Client: The target is a bacterial EVE domain-containing protein, and the binder is a 64-residue minibinder.

Target sequence: MATWLFRGNPRDFDVNAYLQAHRDIRWFVHQQLLIPEMHLGDPVYIWRSDGGFPGTGGIVAHGFLSGPAVVRLDRNFVTWLRKEPNISIPTVLIRLDDIRLTPRSGCLLRTEILQDATLRNLHAISMPSVTNYKLTAVEDARLAQVWEARRLRDL

Starting binder: MKSEENKKYIKLFEIVLKAAKKQLKKALEAYEKGEKKGLKELIFFLDDIIEVIESKIVLLKLDA

Structure prediction before any mutation:
Amino acid sequence: MATWLFRGNPRDFDVNAYLQAHRDIRWFVHQQLLIPEMHLGDPVYIWRSDGGFPGTGGIVAHGFLSGPAVVRLDRNFVTWLRKEPNISIPTVLIRLDDIRLTPRSGCLLRTEILQDATLRNLHAISMPSVTNYKLTAVEDARLAQVWEARRLRDL
Amino acid sequence: MKSEENKKYIKLFEIVLKAAKKQLKKALEAYEKGEKKGLKELIFFLDDIIEVIESKIVLLKLDA
């Protein structure tokens, strides 16, 4: 079982609204060599780029792969895109179980991730033009710990 | 004590960062005034470069 990190850029589509509107979402897999390693039930974290809103980027959601990578564009997915999609790029389904769009709701900002000795080396930080990342076992374990620690602190 | 090499890289990255942000602002303004092919690609590229540079500056400061 592998854990994945998928990036969305608010300049491409309204990431926040998309994540809030549906539990079952689609995501492009641009790094197609990773597809054979993707299995149903694999955990997925969603990384939101800053995308015109400095300092807002980071990990904002969690879910699981719920459908295989296929070249398919659903009408619901297409209406969220700000520009014409490349129809040759496959998408996967994700079932979201945890959405934290703000620091108050428990997101992990990029600046906070940089403070962690393990997570500061995530390729999502150094390679923002890549959109699908496989976590190492060490990164996966640490991220799960940090993500759980940031669960809502509404007191 | 902070290494002299780190201080040099921080200064250089801050100069490049300022220039990249200035170019991004100009590209966004031009885009808003009239759609020009290539400006979207430039905006995405500048966004990516800015994120990388900002992260490198933070890491260099933490390494001190």

What is the site like?

Consultant: On the target, Arg7, Asn9, Arg11, Asp12 and Asp50 form a polar, charged patch, with Pro128 nearby and a helix contributing Arg110, Leu114 and Gln115. The binder lays its second helix across them. All structures and binding effects here are computed predictions, not measurements.

Client: The starting design is our incumbent, the best so far. What about L24F/L28D?

Consultant: Both leucines sit on the binder's first helix and only graze the target's Arg11. The mutant ranks lower, with no reliable placement on the target. Such faint contacts explain little, though the edits may disturb the binder's own packing.

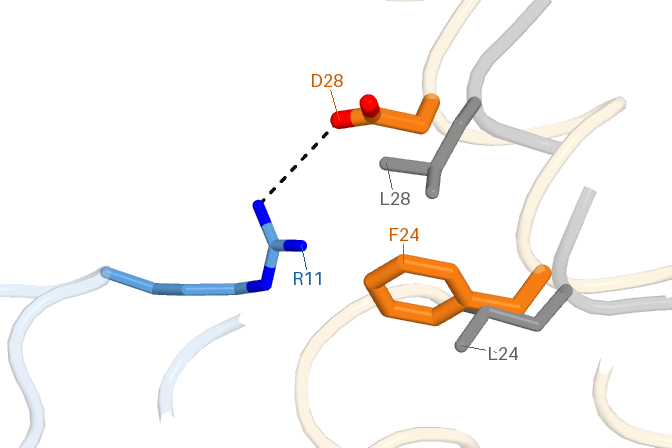
L24F/L28D near the target's Arg11, with old side chains gray, new ones orange and target residues blue. These views use one predicted model apiece and draw its polar contacts as dashes; some don't hold up in repeat predictions, and the text doesn't count them.

Client: And K40W/D48I, on the second helix?

Consultant: Lys40 brushes the target's Arg82 and Lys83, while Asp48 rests on its Pro128. This one also ranks lower, and its binding mode is uncertain. Burying isoleucine beside a polar patch could be costly, but the tryptophan may contribute too.

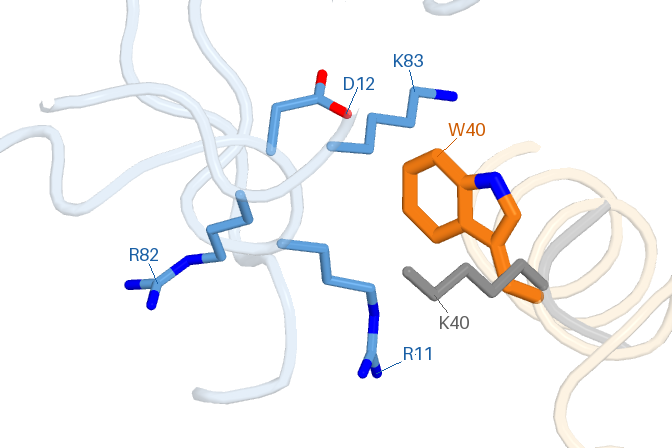
K40W, overlaid on the incumbent's pose, near the target's Arg11, Asp12, Arg82 and Lys83.

Client: What does F44Y/V58N do?

Consultant: Phe44 lies against the target's Asn9, Arg11 and Asp12, and Val58 against its Leu114. The pair ranks lower and has no convincing docked position. Both edits add polarity, and asparagine seems a poor partner for leucine.

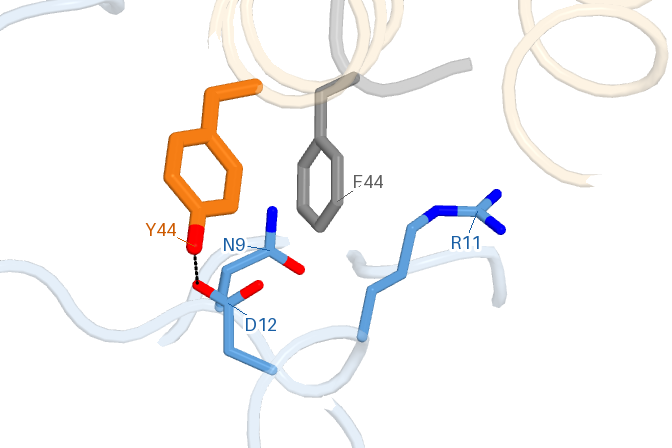
F44Y beside the target's Asn9, Arg11 and Asp12.

Client: How about D48S/S55M?

Consultant: Asp48 meets the target's Pro128; Ser55 hydrogen-bonds to its Arg110 and touches Leu114. The result ranks lower, without a dependable pose. Losing either the acid or the small hydroxyl side chain could be responsible.

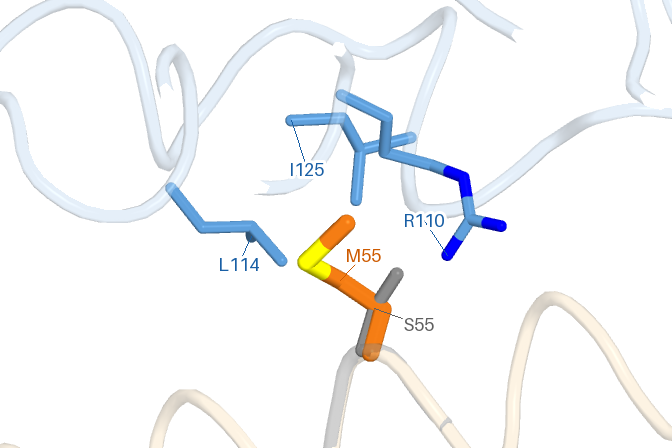
S55M, superimposed on the incumbent's pose, with the target's Arg110, Leu114 and Ile125.

Client: Suppose we take D47L/E54R.

Consultant: Asp47 forms a salt bridge with the target's Arg11. Glu54 forms one with its Arg110, while lying close to the like-charged Asp50. The mutant ranks lower, and the model cannot place it firmly. Both bridging acids are gone, which probably outweighs any relief near Asp50.

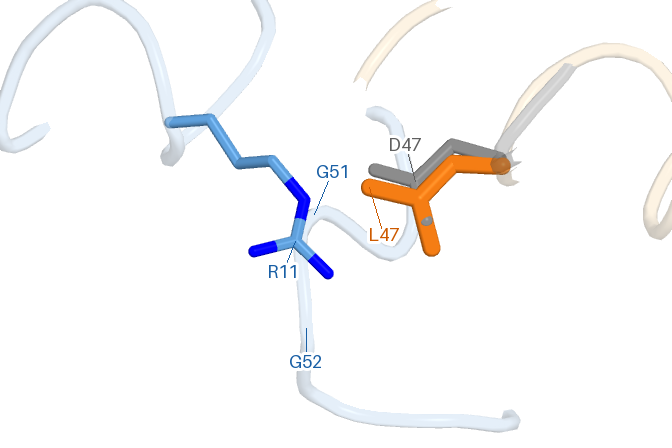
D47L, laid over the incumbent's pose, by the target's Arg11, Gly51 and Gly52.

Client: Where does K40M/S55E land?

Consultant: Lys40 only skims the target's Arg82 and Lys83, whereas Ser55 has its hydrogen bond to Arg110. It ranks lower, again with an unresolved interface. Glutamate could pair with arginine in principle, but may be too long for the serine's space.

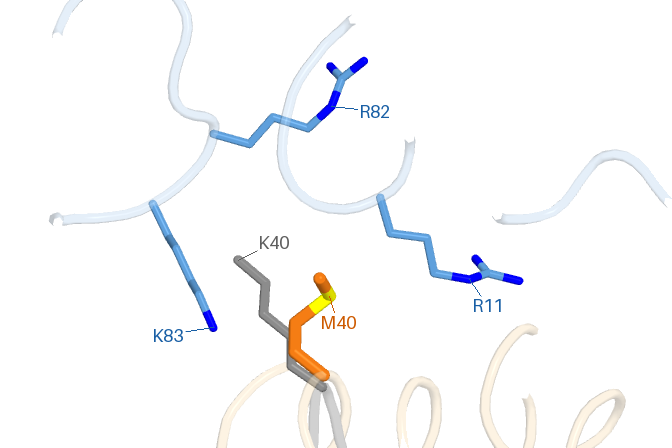
K40M, overlaid on the incumbent's pose, near the target's Arg11, Arg82 and Lys83.

Client: And D48W/S55T?

Consultant: These replace the aspartate on the target's Pro128 and the serine between its Arg110 and Leu114. The combination ranks lower, and no trustworthy pose emerges. Threonine keeps a hydroxyl but adds a branch, and tryptophan is far larger than aspartate, so either might crowd the interface.

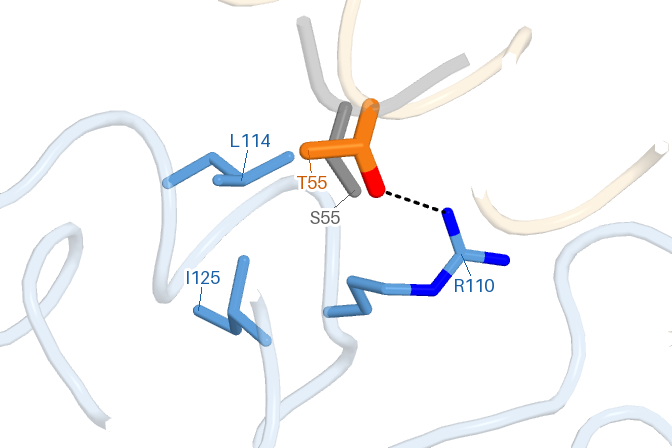
S55T alongside the target's Arg110, Leu114 and Ile125.

Client: What happens with F44L/L62E?

Consultant: Phe44 covers the target's Asn9, Arg11 and Asp12, and Leu62, near the binder's end, leans on Gln115. This mutant ranks lower, leaving its position in doubt. Leucine may fit the ring's site poorly, or glutamate may forfeit useful nonpolar packing.

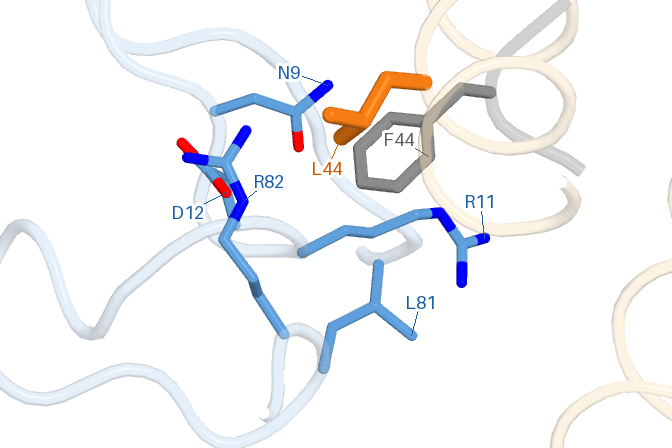
F44L among the target's Asn9, Arg11, Asp12 and Arg82.

Client: Next is E54A/V58I.

Consultant: Glu54 bridges to the target's Arg110, and Val58 contacts its Leu114. Together the edits rank lower, with no settled binding mode. Valine to isoleucine is conservative, so the missing salt bridge is the likelier cause.

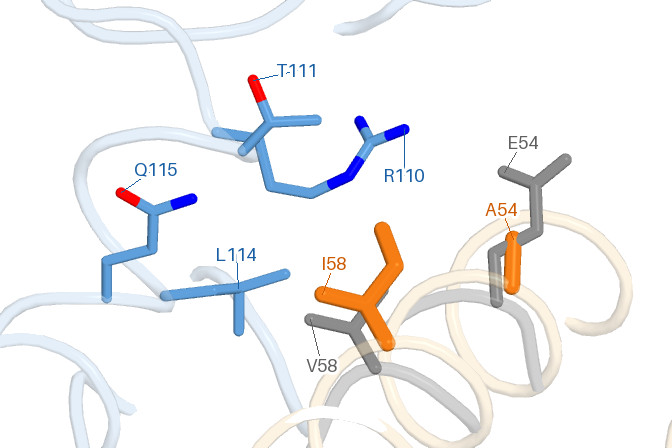
E54A/V58I facing the target's Arg110, Thr111, Leu114 and Gln115.

Client: What about I43Y/S55T?

Consultant: Ile43 rests against the target's Arg11, and Ser55 bonds to its Arg110. The mutant ranks lower and cannot be docked with confidence. Every replacement of Ser55 has now come out behind, suggesting a tight fit there, although each came with another edit.

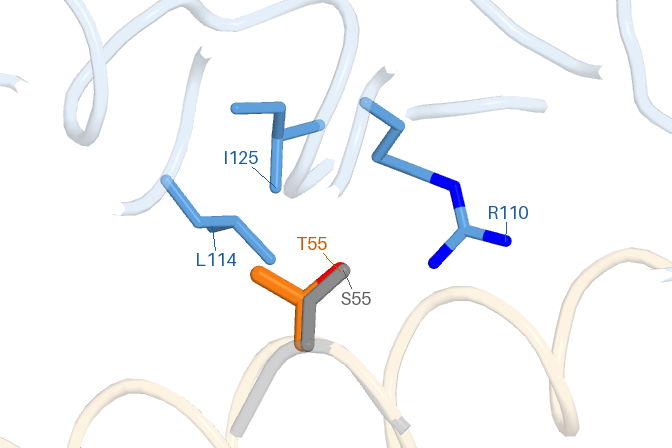
S55T, superimposed on the incumbent's pose, beside the target's Arg110, Leu114 and Ile125.

Client: How does K40H/F44I fare?

Consultant: Lys40 has only glancing contact with the target's Arg82 and Lys83; Phe44 sits on its Asn9, Arg11 and Asp12. This pair ranks higher and becomes the incumbent. His40 packs against Arg11 and Lys83 and hydrogen-bonds to Asp12, while Ile44 keeps Asn9 and Arg11. The new contacts may help, as may isoleucine's particular shape, since the leucine mutant ranks lower. Neither edit can take sole credit.

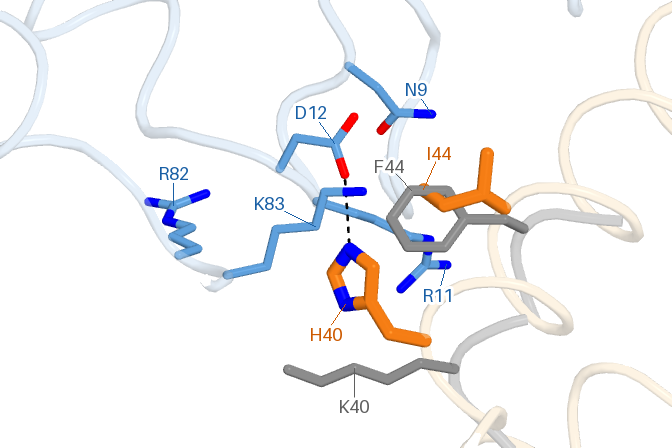
K40H/F44I with the target's Asn9, Arg11, Asp12, Arg82 and Lys83.

Client: Building on that, H40W/L62N?

Consultant: His40 touches the target's Arg11 and Lys83 and bonds to its Asp12, and Leu62 packs against Gln115. The mutant ranks far lower. Yet Trp40 retains the histidine's contacts, and Asn62 hydrogen-bonds to Gln115. The binder's Ile44 also reaches Asp12, and its Asp47 gains hydrogen bonds to the target's Asn9 and Gly51 backbone, although Ile43 loses Arg11. The contacts do not explain so large a drop; extra hydrogen bonds are no guarantee of a better rank.

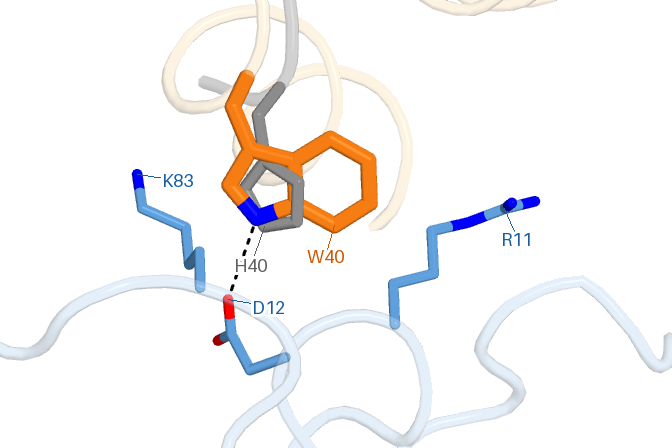
H40W next to the target's Arg11, Asp12 and Lys83.

Client: And L28E/V52W?

Consultant: Leu28 scarcely reaches the target's Arg11, and Val52 lies on its Pro128. It ranks about level, so the incumbent stays. Glu28 makes a salt bridge with Arg11, and Trp52 packs against the target's Ser126 and Pro128, hydrogen-bonding to the Ser126 backbone. Perhaps the cost of shedding water offsets these additions.

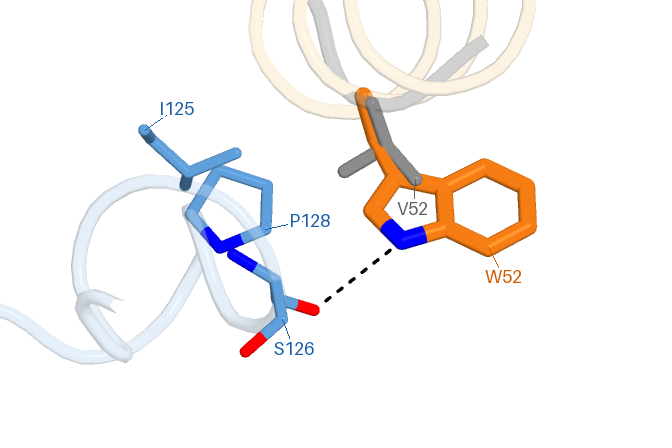
V52W by the target's Ile125, Ser126 and Pro128.

Client: What do you make of A20V/V58I?

Consultant: Ala20, on the first helix, has no lasting contact with the target, while Val58 meets its Leu114. This mutant ranks higher, and both edits carry forward. Val20 still has no steady target contact, and Ile58 still packs on Leu114. Isoleucine may cover that leucine better, or valine may improve the binder's own packing. The result also strengthens the suspicion against E54A, the earlier partner of V58I.

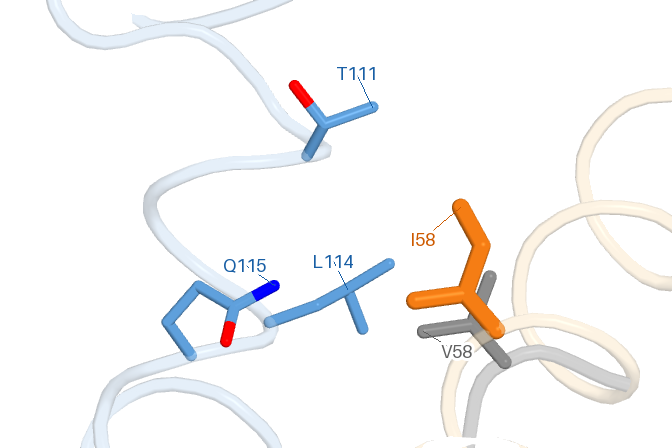
V58I near the target's Thr111, Leu114 and Gln115.

Client: Then E41A/D48K?

Consultant: In the incumbent, Glu41 forms a salt bridge with the target's Lys83, and Asp48 sits on its Pro128. The mutant ranks far lower, with no credible pose. It gives up a bridging acid and brings a positive charge near the target's Arg7, both plausible penalties.

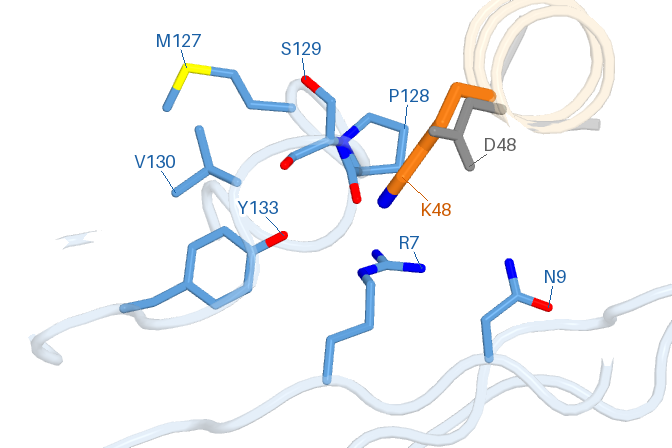
D48K, laid over the incumbent's pose, near the target's Arg7, Asn9, Pro128 and Ser129.

Client: How about V52M/E54W?

Consultant: Val52 contacts the target's Pro128, and Glu54 pairs with its Arg110 close to Asp50. This one ranks far lower too, and its placement is unreliable. Since a tryptophan at 52 can be accommodated, methionine's size is an unlikely culprit. Losing Glu54 is the stronger suspect, as in the other mutants that replace it.

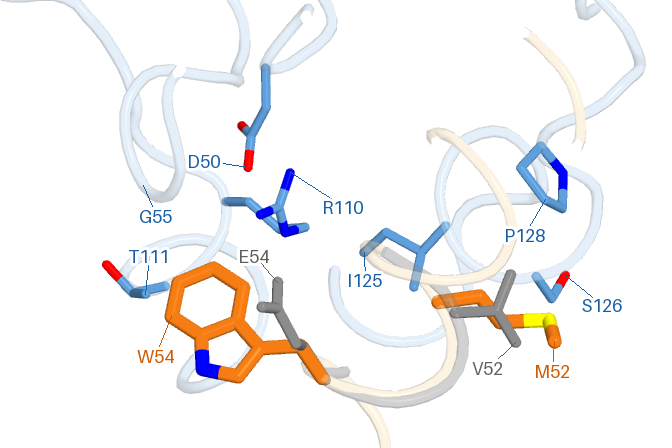
V52M/E54W amid the target's Asp50, Arg110, Ile125 and Pro128.

Client: And H40G/V52G?

Consultant: His40 currently hydrogen-bonds to the target's Asp12 and packs on its Lys83; Val52 rests on Pro128. The mutant ranks higher and takes over as incumbent. The glycines make only fleeting contact, Gly40 with the target's Arg82 and Lys83, and the binder's Gly52 with Ile125 and Pro128. Elsewhere on the binder, Ile44 gains packing against Asp12, Phe45 reaches Ser129 and Asp47 hydrogen-bonds to Asn9, while Glu51 stops packing on the target's Asp50. Glycine usually destabilizes helices, but removing side chains here may let the helix seat better. That is tentative, because some of these gains also appear with H40W/L62N.

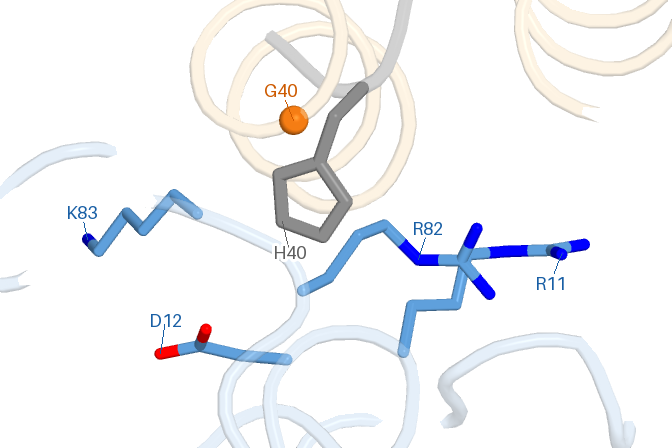
H40G near the target's Arg11, Asp12, Arg82 and Lys83.

Client: What does Y31W/L62I give?

Consultant: Tyr31, on the first helix, packs against the target's Arg82 and hydrogen-bonds to its backbone. Leu62 lies on Gln115. The ranking is essentially unchanged, and the incumbent stands. Trp31 keeps the packing without the hydrogen bond, and Ile62 only brushes the target's Leu114, Gln115 and Arg120. These peripheral positions seem to tolerate similar side chains.

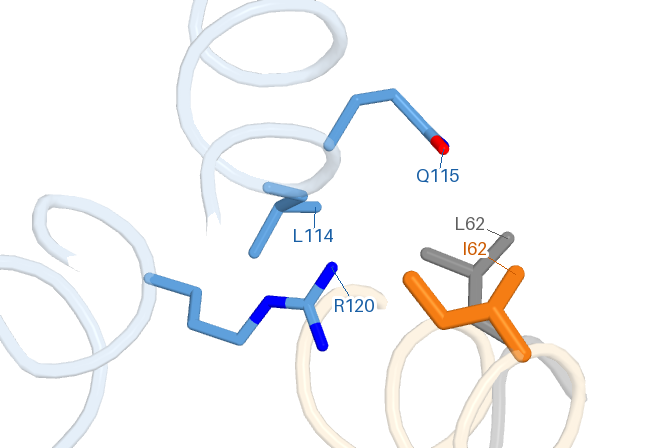
L62I beside the target's Leu114, Gln115 and Arg120.

Client: Which design is best overall?

Consultant: The incumbent, which carries A20V/K40G/F44I/V52G/V58I relative to the start. It ranks far higher than the starting design, and its interface is predicted with confidence.

Final binder: MKSEENKKYIKLFEIVLKAVKKQLKKALEAYEKGEKKGLGELIIFLDDIIEGIESKIILLKLDA

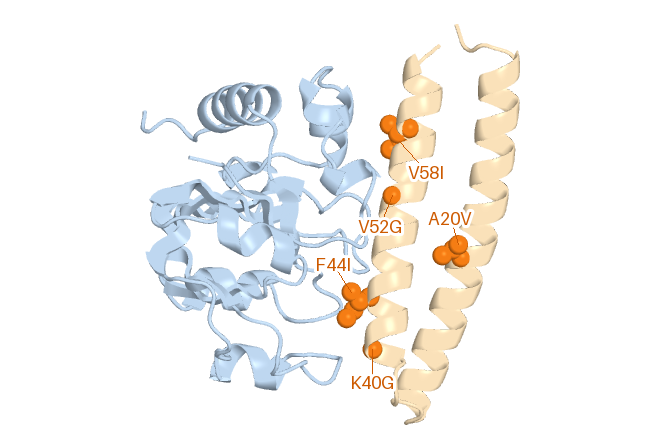
The whole final complex, with the target pale blue, the binder pale orange and side chains that differ from the start as orange spheres.

Client: So what does this target want from a binder?

Consultant: The predictions favor a helix presenting acids to the target's arginines. The binder's Asp47 pairs with Arg11, Asp48 and Glu51 with Arg7, and Glu54 with Arg110. Asp47 and Asp48 also hydrogen-bond to the target's Asn9, Asp48 to its Ser49, and Glu51 to its Trp47 and the Asp50 backbone. A small serine at binder position 55 adds a hydrogen bond to Arg110.

Nonpolar packing flanks this center. At one end, the binder's Ile44 covers the target's Asn9, Asp12 and Lys83, Phe45 meets Ser129, and Ile43 and Tyr31 lie on Arg82. At the other, Ile58 and Leu59 meet the target's Leu114, and Leu62 meets Gln115. Binder positions 40 and 52 need no side chain in the best design, and larger ones there bring no consistent benefit.

The predictions argue against replacing the acids at 47, 48 or 54, enlarging Ser55, or putting polar residues at 58 or 62. Since every mutant pairs two edits, these are patterns across mutants, and no single edit's effect is established.